User: Which surface of the target does this 82-residue minibinder cover? The target is bis(5'-nucleosyl)-tetraphosphatase [asymmetrical] from the Patescibacteria group.

Target: MKKDFSYGLVPIYKDEEKIEFLLTQHIEGHWAFPKGHAKGDETSLEAAQREFEEEAGIAQYRVDEGTTFEEEYYPQKDGQILHKTVVYYPAFVSDKKVVASKEEVADFGWFEYQEAMNKITFSGSKKILRQVRKYLQKNR

Starting binder: QELNLKMRYDPDDYDPYAELPPSVMRLMSILFNMVESGGTVDTSGFSEDEKVLWSMLMKIKNAESQKELYEDFLREVDRRQQ

Here is the predicted structure of the unmutated complex.
Amino acid sequence: MKKDFSYGLVPIYKDEEKIEFLLTQHIEGHWAFPKGHAKGDETSLEAAQREFEEEAGIAQYRVDEGTTFEEEYYPQKDGQILHKTVVYYPAFVSDKKVVASKEEVADFGWFEYQEAMNKITFSGSKKILRQVRKYLQKNR
Amino acid sequence: QELNLKMRYDPDDYDPYAELPPSVMRLMSILFNMVESGGTVDTSGFSEDEKVLWSMLMKIKNAESQKELYEDFLREVDRRQQ
Repeated sequence: MKKDFSYGLVPIYKDEEKIEFLLTQHIEGHWAFPKGHAKGDETSLEAAQREFEEEAGIAQYRVDEGTTFEEEYYPQKDGQILHKTVVYYPAFVSDKKVVASKEEVADFGWFEYQEAMNKITFSGSKKILRQVRKYLQKNR
Repeated sequence: QELNLKMRYDPDDYDPYAELPPSVMRLMSILFNMVESGGTVDTSGFSEDEKVLWSMLMKIKNAESQKELYEDFLREVDRRQQ
């Protein structure tokens, strides 16, 4: 039994007509927001940005650093229960071009809210997207 | 068979990534704090349901492999929610 932390971004594209979210399908099959573990002395934001840039190949975006969304769950891995915490930041992307990591990403897409809810594999990530939608409604 | 259907969450299956009920989340927090600190836990204030679930968690904590016992625990949590 041990604690485990990951950091990610919720990538948002917004124009006059629509709001879309980037999801990636991992090579293991699930659809989620890009996330991963910190390396070295990375802050949570630095880890989130690096994982996003590695998975999606997107380098131009703006993060609202003052806002986080957190999920907490207790998955089982290799016969052990983990206390898993994931921290996400909202990221506003102006260019939707993705260059996906062939080593980690099987597929990707930009989806409007309902389709993103349908694509997301795990309920914890769906809860994150609900929170992000509320955030977007309050700040626009 | 991966299923020309989906890799999606099936709501009829248990979801190990689902958020647990608040009382169970508290038990999990207490368990992990106890394991980290090496201390003991006073269960005298636990409800009867919490005492049953806690006894299952203590068996899981002492197991060499936690997978099957944890799956049983999650099923028991679901039963008690309904």

Advisor: Mainly the target's strands and loop from Glu72 to His83, along with its N-terminus and a patch around Phe122. All structures and outcomes here are computed predictions, untested by experiment. Each candidate is made from, and compared with, the best design so far, called the template.

User: Is the candidate with proline 16 to valine and glutamate 19 to serine predicted to bind more strongly?

Advisor: No, predicted binding is comparable, so the template stays. The binder shifts, and Val16, which has the backbone NH that proline lacks, hydrogen-bonds to the backbone of target Gln76. Ser19 gives up a salt bridge to target Lys127, so gains and losses may cancel.

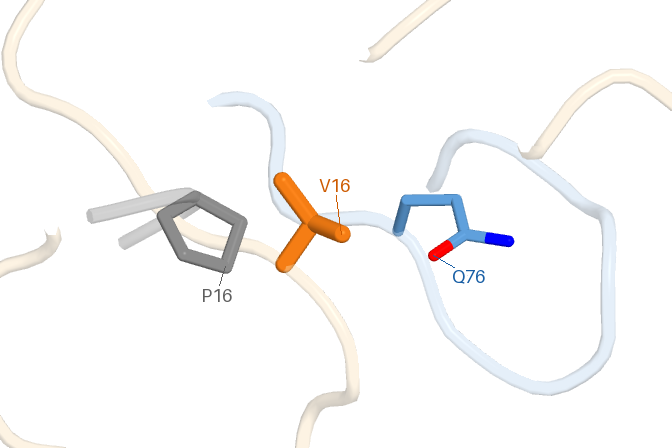
Proline 16 to valine beside target Gln76, with the old side chain gray, the new one orange and target residues blue. Throughout, dashed lines are the polar contacts of just the one model drawn; only those that persist from model to model count as bonds in the text.

User: Do tyrosine 17 to tryptophan, glutamate 64 to proline and serine 65 to aspartate weaken or strengthen the modelled association?

Advisor: They strengthen it in the model, and all three enter the template. In a shifted pose, loop residue Pro64 gains a backbone hydrogen bond to target Gln80, while Trp17 loses tyrosine's packing against target Tyr73, Pro75 and Phe122. Proline may stiffen the loop, but no mutation can be credited alone.

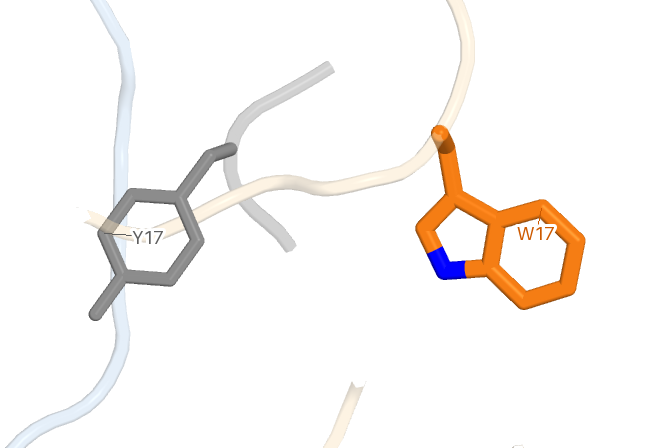
Tyrosine 17 to tryptophan, with no target residue near enough to draw.

User: Claim: serine 29 to leucine with glutamine 66 to tyrosine gives a better predicted binder. Agree or disagree?

Advisor: Disagree; it is predicted to bind far worse and cannot be placed reliably. The template's Gln66, in helix 3, hydrogen-bonds to the backbone of target Gly79 and Ile81, where a bulky ring may not fit. Ser29 only grazes target Tyr74, though its replacement could also matter.

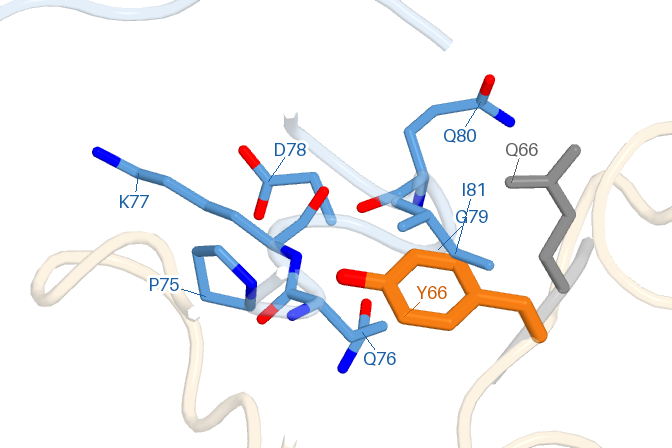
Glutamine 66 to tyrosine, overlaid on the template's pose beside target Pro75 through Ile81.

User: My colleague expects poorer binding from proline 16 to lysine, tryptophan 17 to tyrosine and leucine 31 to tyrosine. Is that the prediction?

Advisor: No, computed binding is comparable, and the template is kept. As the binder shifts, Tyr17 regains target Tyr73 and Pro75, but Tyr31 loses leucine's contact with target Met1. Lys16 merely brushes target Gln76. The exchange seems roughly even.

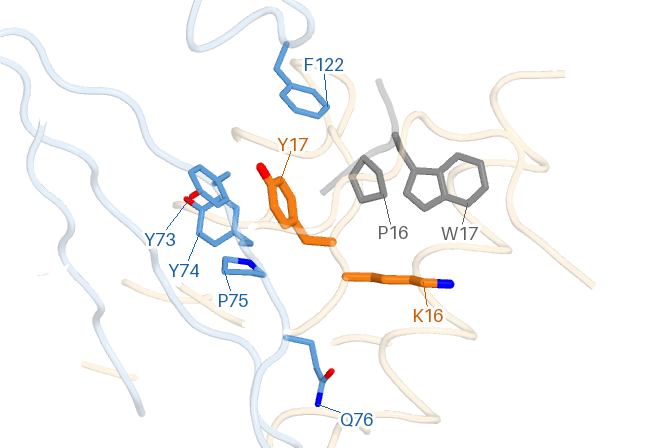
Tryptophan 17 to tyrosine and proline 16 to lysine, with target Tyr73, Pro75, Gln76 and Phe122.

User: Do tyrosine 9 to leucine and aspartate 65 to glutamate make this a weaker binder in the model?

Advisor: Yes, it is predicted to be far weaker, with no dependable pose. The template's Tyr9 and Asp65 only skim target Glu28 and Gly79, respectively, so the contacts do not explain the loss.

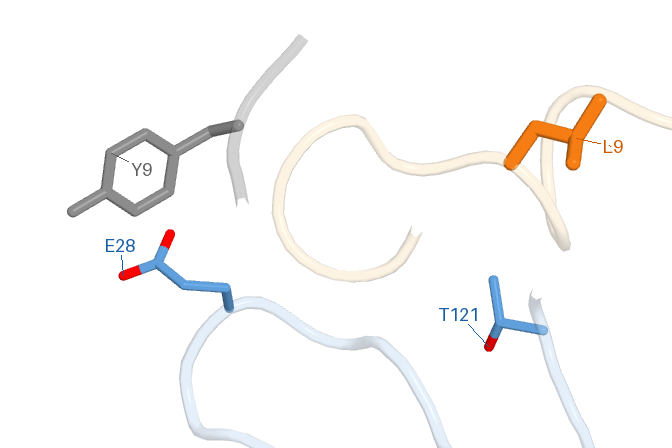
Tyrosine 9 to leucine, overlaid on the template's pose near target Glu28 and Thr121.

User: Is aspartate 13 to asparagine with methionine 28 to glutamine harmful or helpful to the complex?

Advisor: Very harmful, by prediction, leaving the binder's placement uncertain. Met28 in helix 1 rests against target Tyr74, and a polar amide may suit that ring less well. The binder also loses the charge of Asp13, near target Tyr73, so either mutation could be responsible.

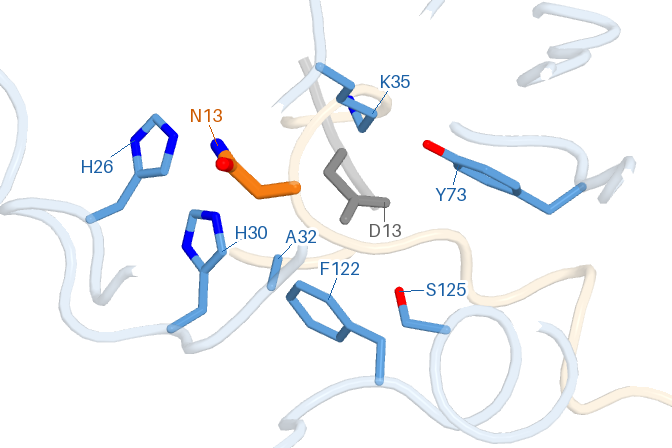
Aspartate 13 to asparagine, overlaid on the template's pose near target His26, His30, Lys35 and Tyr73.

User: Is the candidate with aspartate 10 to glutamine, tyrosine 14 to valine and aspartate 65 to serine predicted to bind more strongly?

Advisor: No, it is expected to bind more weakly. Tyr14 in strand 2 lies against target Tyr73, and the smaller valine loses that contact. This is a plausible cause, since contacts at binder positions 10 and 65 hardly change.

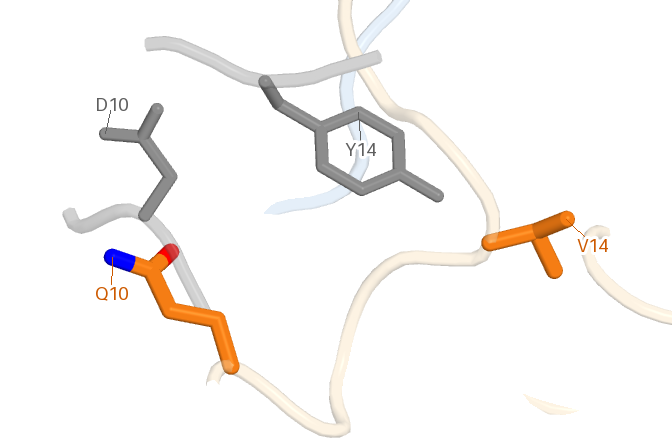
Tyrosine 14 to valine and aspartate 10 to glutamine, with no target residue close enough to show.

User: Do aspartate 15 to asparagine, valine 35 to glutamate and isoleucine 60 to methionine weaken or strengthen the predicted association?

Advisor: They weaken it in the model. Asn15 gains a hydrogen bond to the backbone of target Gln76, Glu35 meets target Met1 more fully, and Met60 still touches target Ile81. Binder Gln66 loses target Met1, but overall the contacts offer no clear explanation.

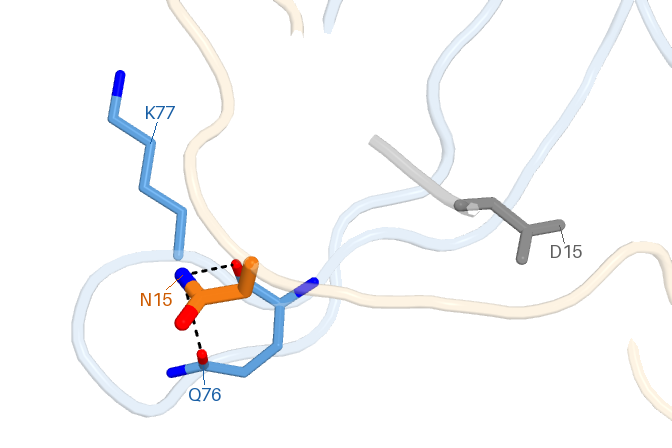
Aspartate 15 to asparagine, with target Gln76 and Lys77.

User: Claim: phenylalanine 32 to tyrosine with lysine 67 to arginine improves predicted binding. Agree or disagree?

Advisor: Disagree; computed binding is far worse, and no trustworthy pose emerges. Phe32 in helix 1 nestles among target Met1, Lys2, Tyr74, Ile81, Leu82 and His83, where an added hydroxyl may lack room or a partner. Arg67 could also disturb lysine's contact with target Gln76.

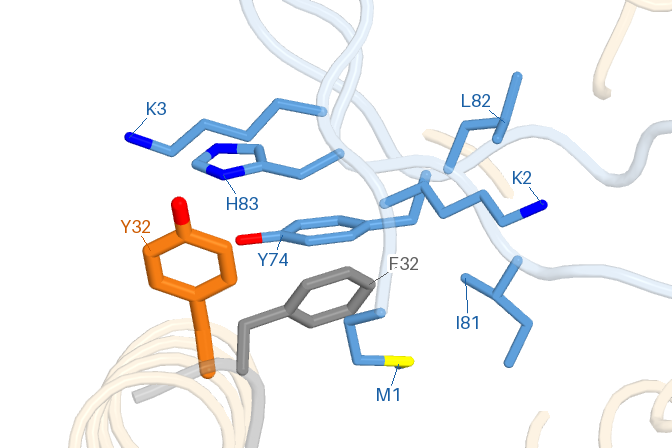
Phenylalanine 32 to tyrosine among target Met1, Tyr74, Ile81 and His83.

User: My colleague expects phenylalanine 32 to tyrosine, glutamate 36 to aspartate and isoleucine 60 to tyrosine to impair binding. Your opinion?

Advisor: The prediction agrees: binding is much poorer, again without a reliable pose. Shortening Glu36 may break its salt bridge to target Lys3, and enlarging Ile60 may crowd target Ile81. Both Tyr32 candidates fare badly, which casts suspicion on that mutation without isolating it.

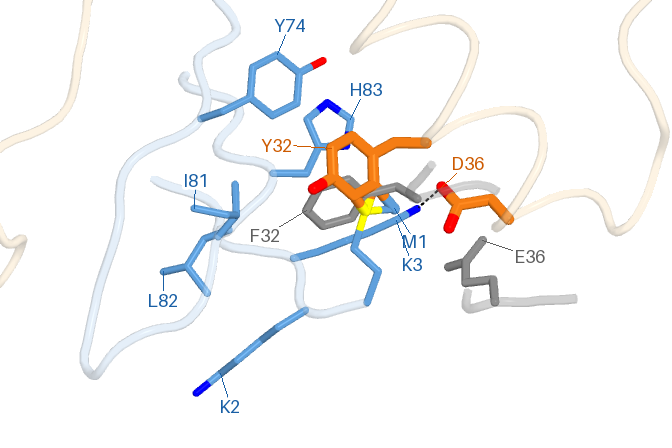
Phenylalanine 32 to tyrosine and glutamate 36 to aspartate, with target Met1, Lys3, Tyr74 and Ile81.

User: Do tyrosine 14 to leucine and glutamine 66 to arginine make a weaker predicted binder?

Advisor: Yes, far weaker in the model. The pose changes, and Leu14 meets target Pro75 and Lys77 instead of Tyr73. Arg66 hydrogen-bonds to target Gln80 but loses glutamine's bonds to the target backbone. Binder Tyr70 also loses its bond to target Tyr74, suggesting that helix 3 is less well seated.

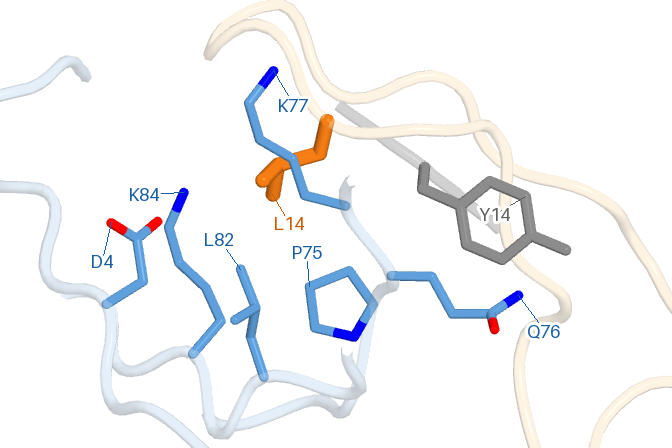
Tyrosine 14 to leucine, with target Pro75, Gln76 and Lys77.

User: Are aspartate 15 to leucine, lysine 61 to valine and lysine 67 to tyrosine harmful or helpful?

Advisor: Together they are predicted to be very harmful. Leu15 gains target Pro75 and Lys77, and Val61 gains target Met1, but Tyr67 retains little of lysine's contact with target Gln76. In the shifted pose, binder Ile60 leaves target Ile81 and binder Tyr70 loses its hydrogen bond, which may outweigh the new packing.

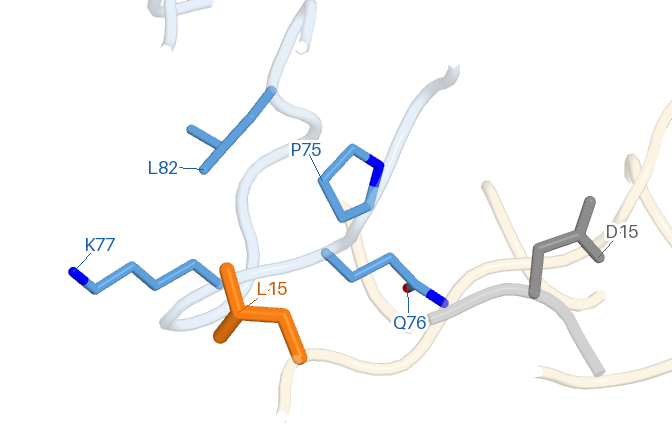
Aspartate 15 to leucine, with target Pro75, Gln76, Lys77 and Leu82.

User: Is the candidate with aspartate 15 to glutamate and proline 16 to isoleucine predicted to bind more strongly?

Advisor: Yes, predicted binding is stronger, and it becomes the template. Both old residues only graze the target. Now Ile16 forms a backbone-to-backbone hydrogen bond with target Gln76, and binder Asp12 pairs with target Lys35, although Glu15 sits near the like-charged target Asp78. Val16 makes the same backbone bond in a candidate with no net gain, so that bond may be only part of the reason.

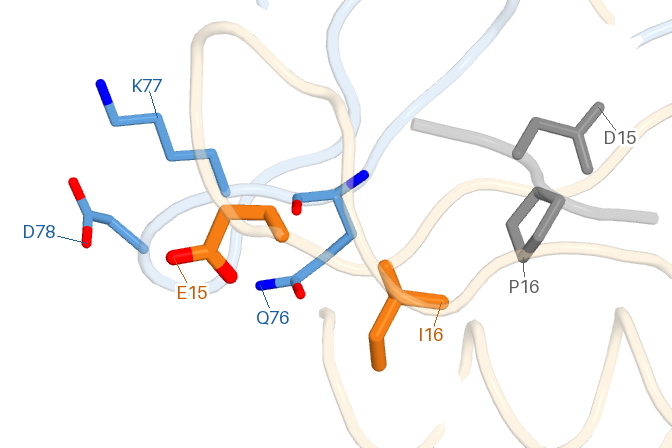
Aspartate 15 to glutamate and proline 16 to isoleucine, with target Gln76, Lys77 and Asp78.

User: Do arginine 8 to tyrosine and asparagine 33 to aspartate weaken or strengthen the modelled association?

Advisor: They are predicted to strengthen it, and both carry forward. Arg8 in strand 1 has no lasting contact, whereas Tyr8 lies against target Phe122 and Ser123 and hydrogen-bonds to the serine. A ring with a hydroxyl suits such an aromatic and polar patch. Binder position 33 has no steady contact either way, making Tyr8 the likelier contributor, though it is not tested alone.

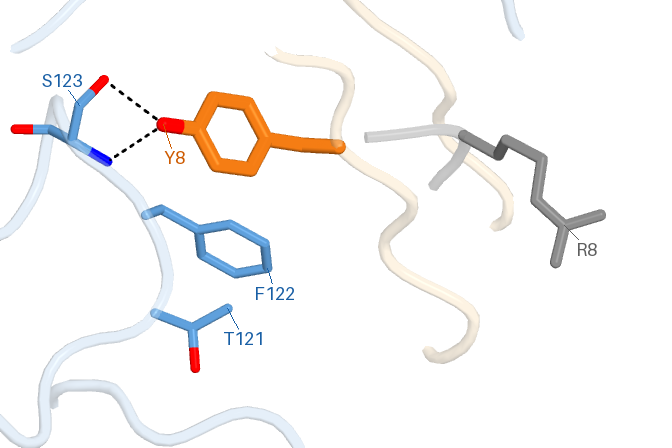
Arginine 8 to tyrosine, with target Thr121, Phe122 and Ser123.

User: Claim: tyrosine 9 to tryptophan, aspartate 13 to methionine and lysine 67 to arginine give a better predicted binder. Agree or disagree?

Advisor: Disagree; modelled binding is far worse. In this template, Asp13 forms salt bridges with target Lys35 and Lys84, which uncharged methionine cannot replace. The binder shifts, none of the new residues holds a steady contact, and Tyr8 loses a hydrogen bond to target Ser123.

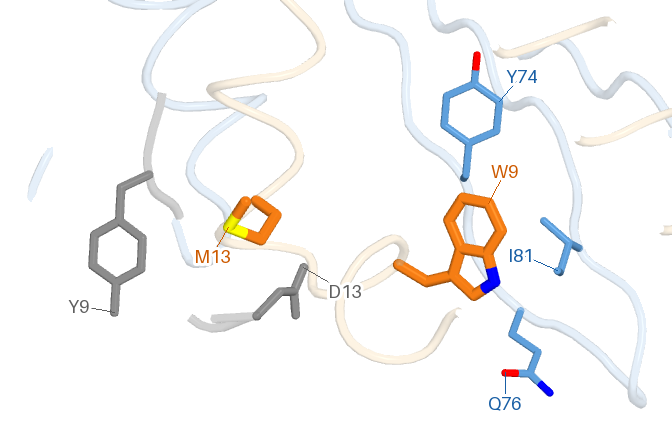
Aspartate 13 to methionine and tyrosine 9 to tryptophan, with target Tyr74, Gln76 and Ile81.

User: My colleague expects aspartate 10 to tryptophan with glutamine 66 to asparagine to bind more poorly. Is that so?

Advisor: Yes, far more poorly by prediction, with no convincing pose. Binder Asp10 sits against target Phe122, where tryptophan may be too large. Asn66 keeps glutamine's amide but is one carbon shorter, perhaps too short to reach the backbone of target Ile81.

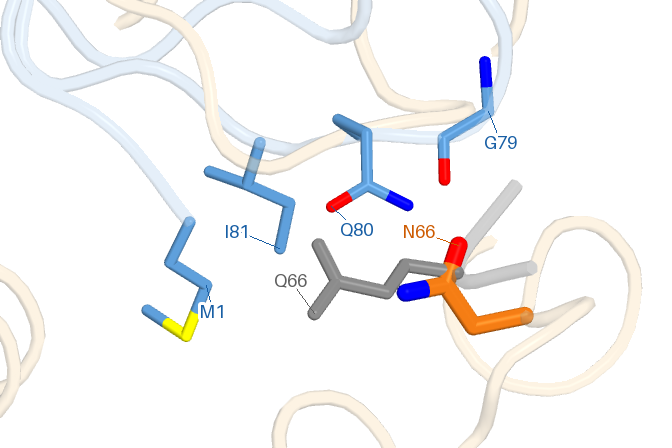
Glutamine 66 to asparagine, overlaid on the template's pose beside target Met1, Gly79, Gln80 and Ile81.

User: Which design comes out best, and what does this target want from a binder?

Advisor: The best is the current template: QELNLKMYYDPDDYEIWAELPPSVMRLMSILFDMVESGGTVDTSGFSEDEKVLWSMLMKIKNAPDQKELYEDFLREVDRRQQ

It carries Tyr8, Glu15, Ile16, Trp17, Asp33, Pro64 and Asp65. Its interface is confidently modelled, and it is predicted to bind far better than the starting design.

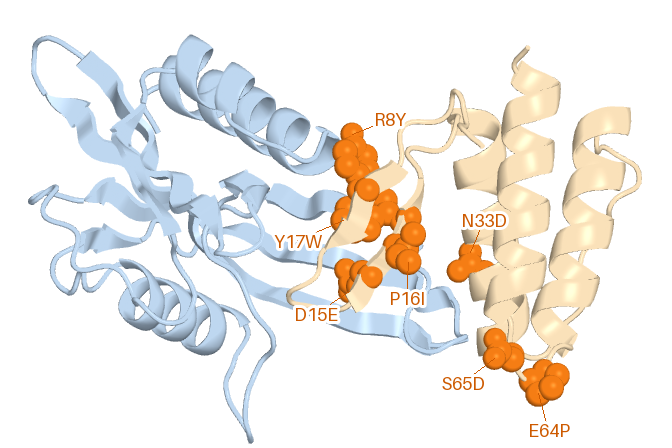
The final complex, with the target pale blue, the binder pale orange and side chains that differ from the start as orange spheres.

The predictions favor a hydrophobic helical face: Phe32 at the centre, Met25 and Met28 on target Tyr74, Leu31 on target Met1, and Ile60 on target Ile81. Around it, Gln66 and Tyr70 hydrogen-bond to the target backbone, Lys67 rests on target Gln76, and acidic Glu36 pairs with target Lys3.

Along the binder's strands and the loop between them, they favor aromatic Tyr8 and Trp17, both touching target Phe122 in the final complex, and a free backbone NH at position 16 facing target Gln76. Acidic side chains complete this region, with Asp12 meeting target His26 and His30, Asp13 pairing with target Lys35 and Lys84, and Glu15 sharing that second lysine.

They argue against replacing binder Gln66 or Lys67, making position 28 or 32 more polar, replacing Ile60 with a longer side chain, or removing the charge at 13. Each of these mutations comes with others, so these cautions remain inferences.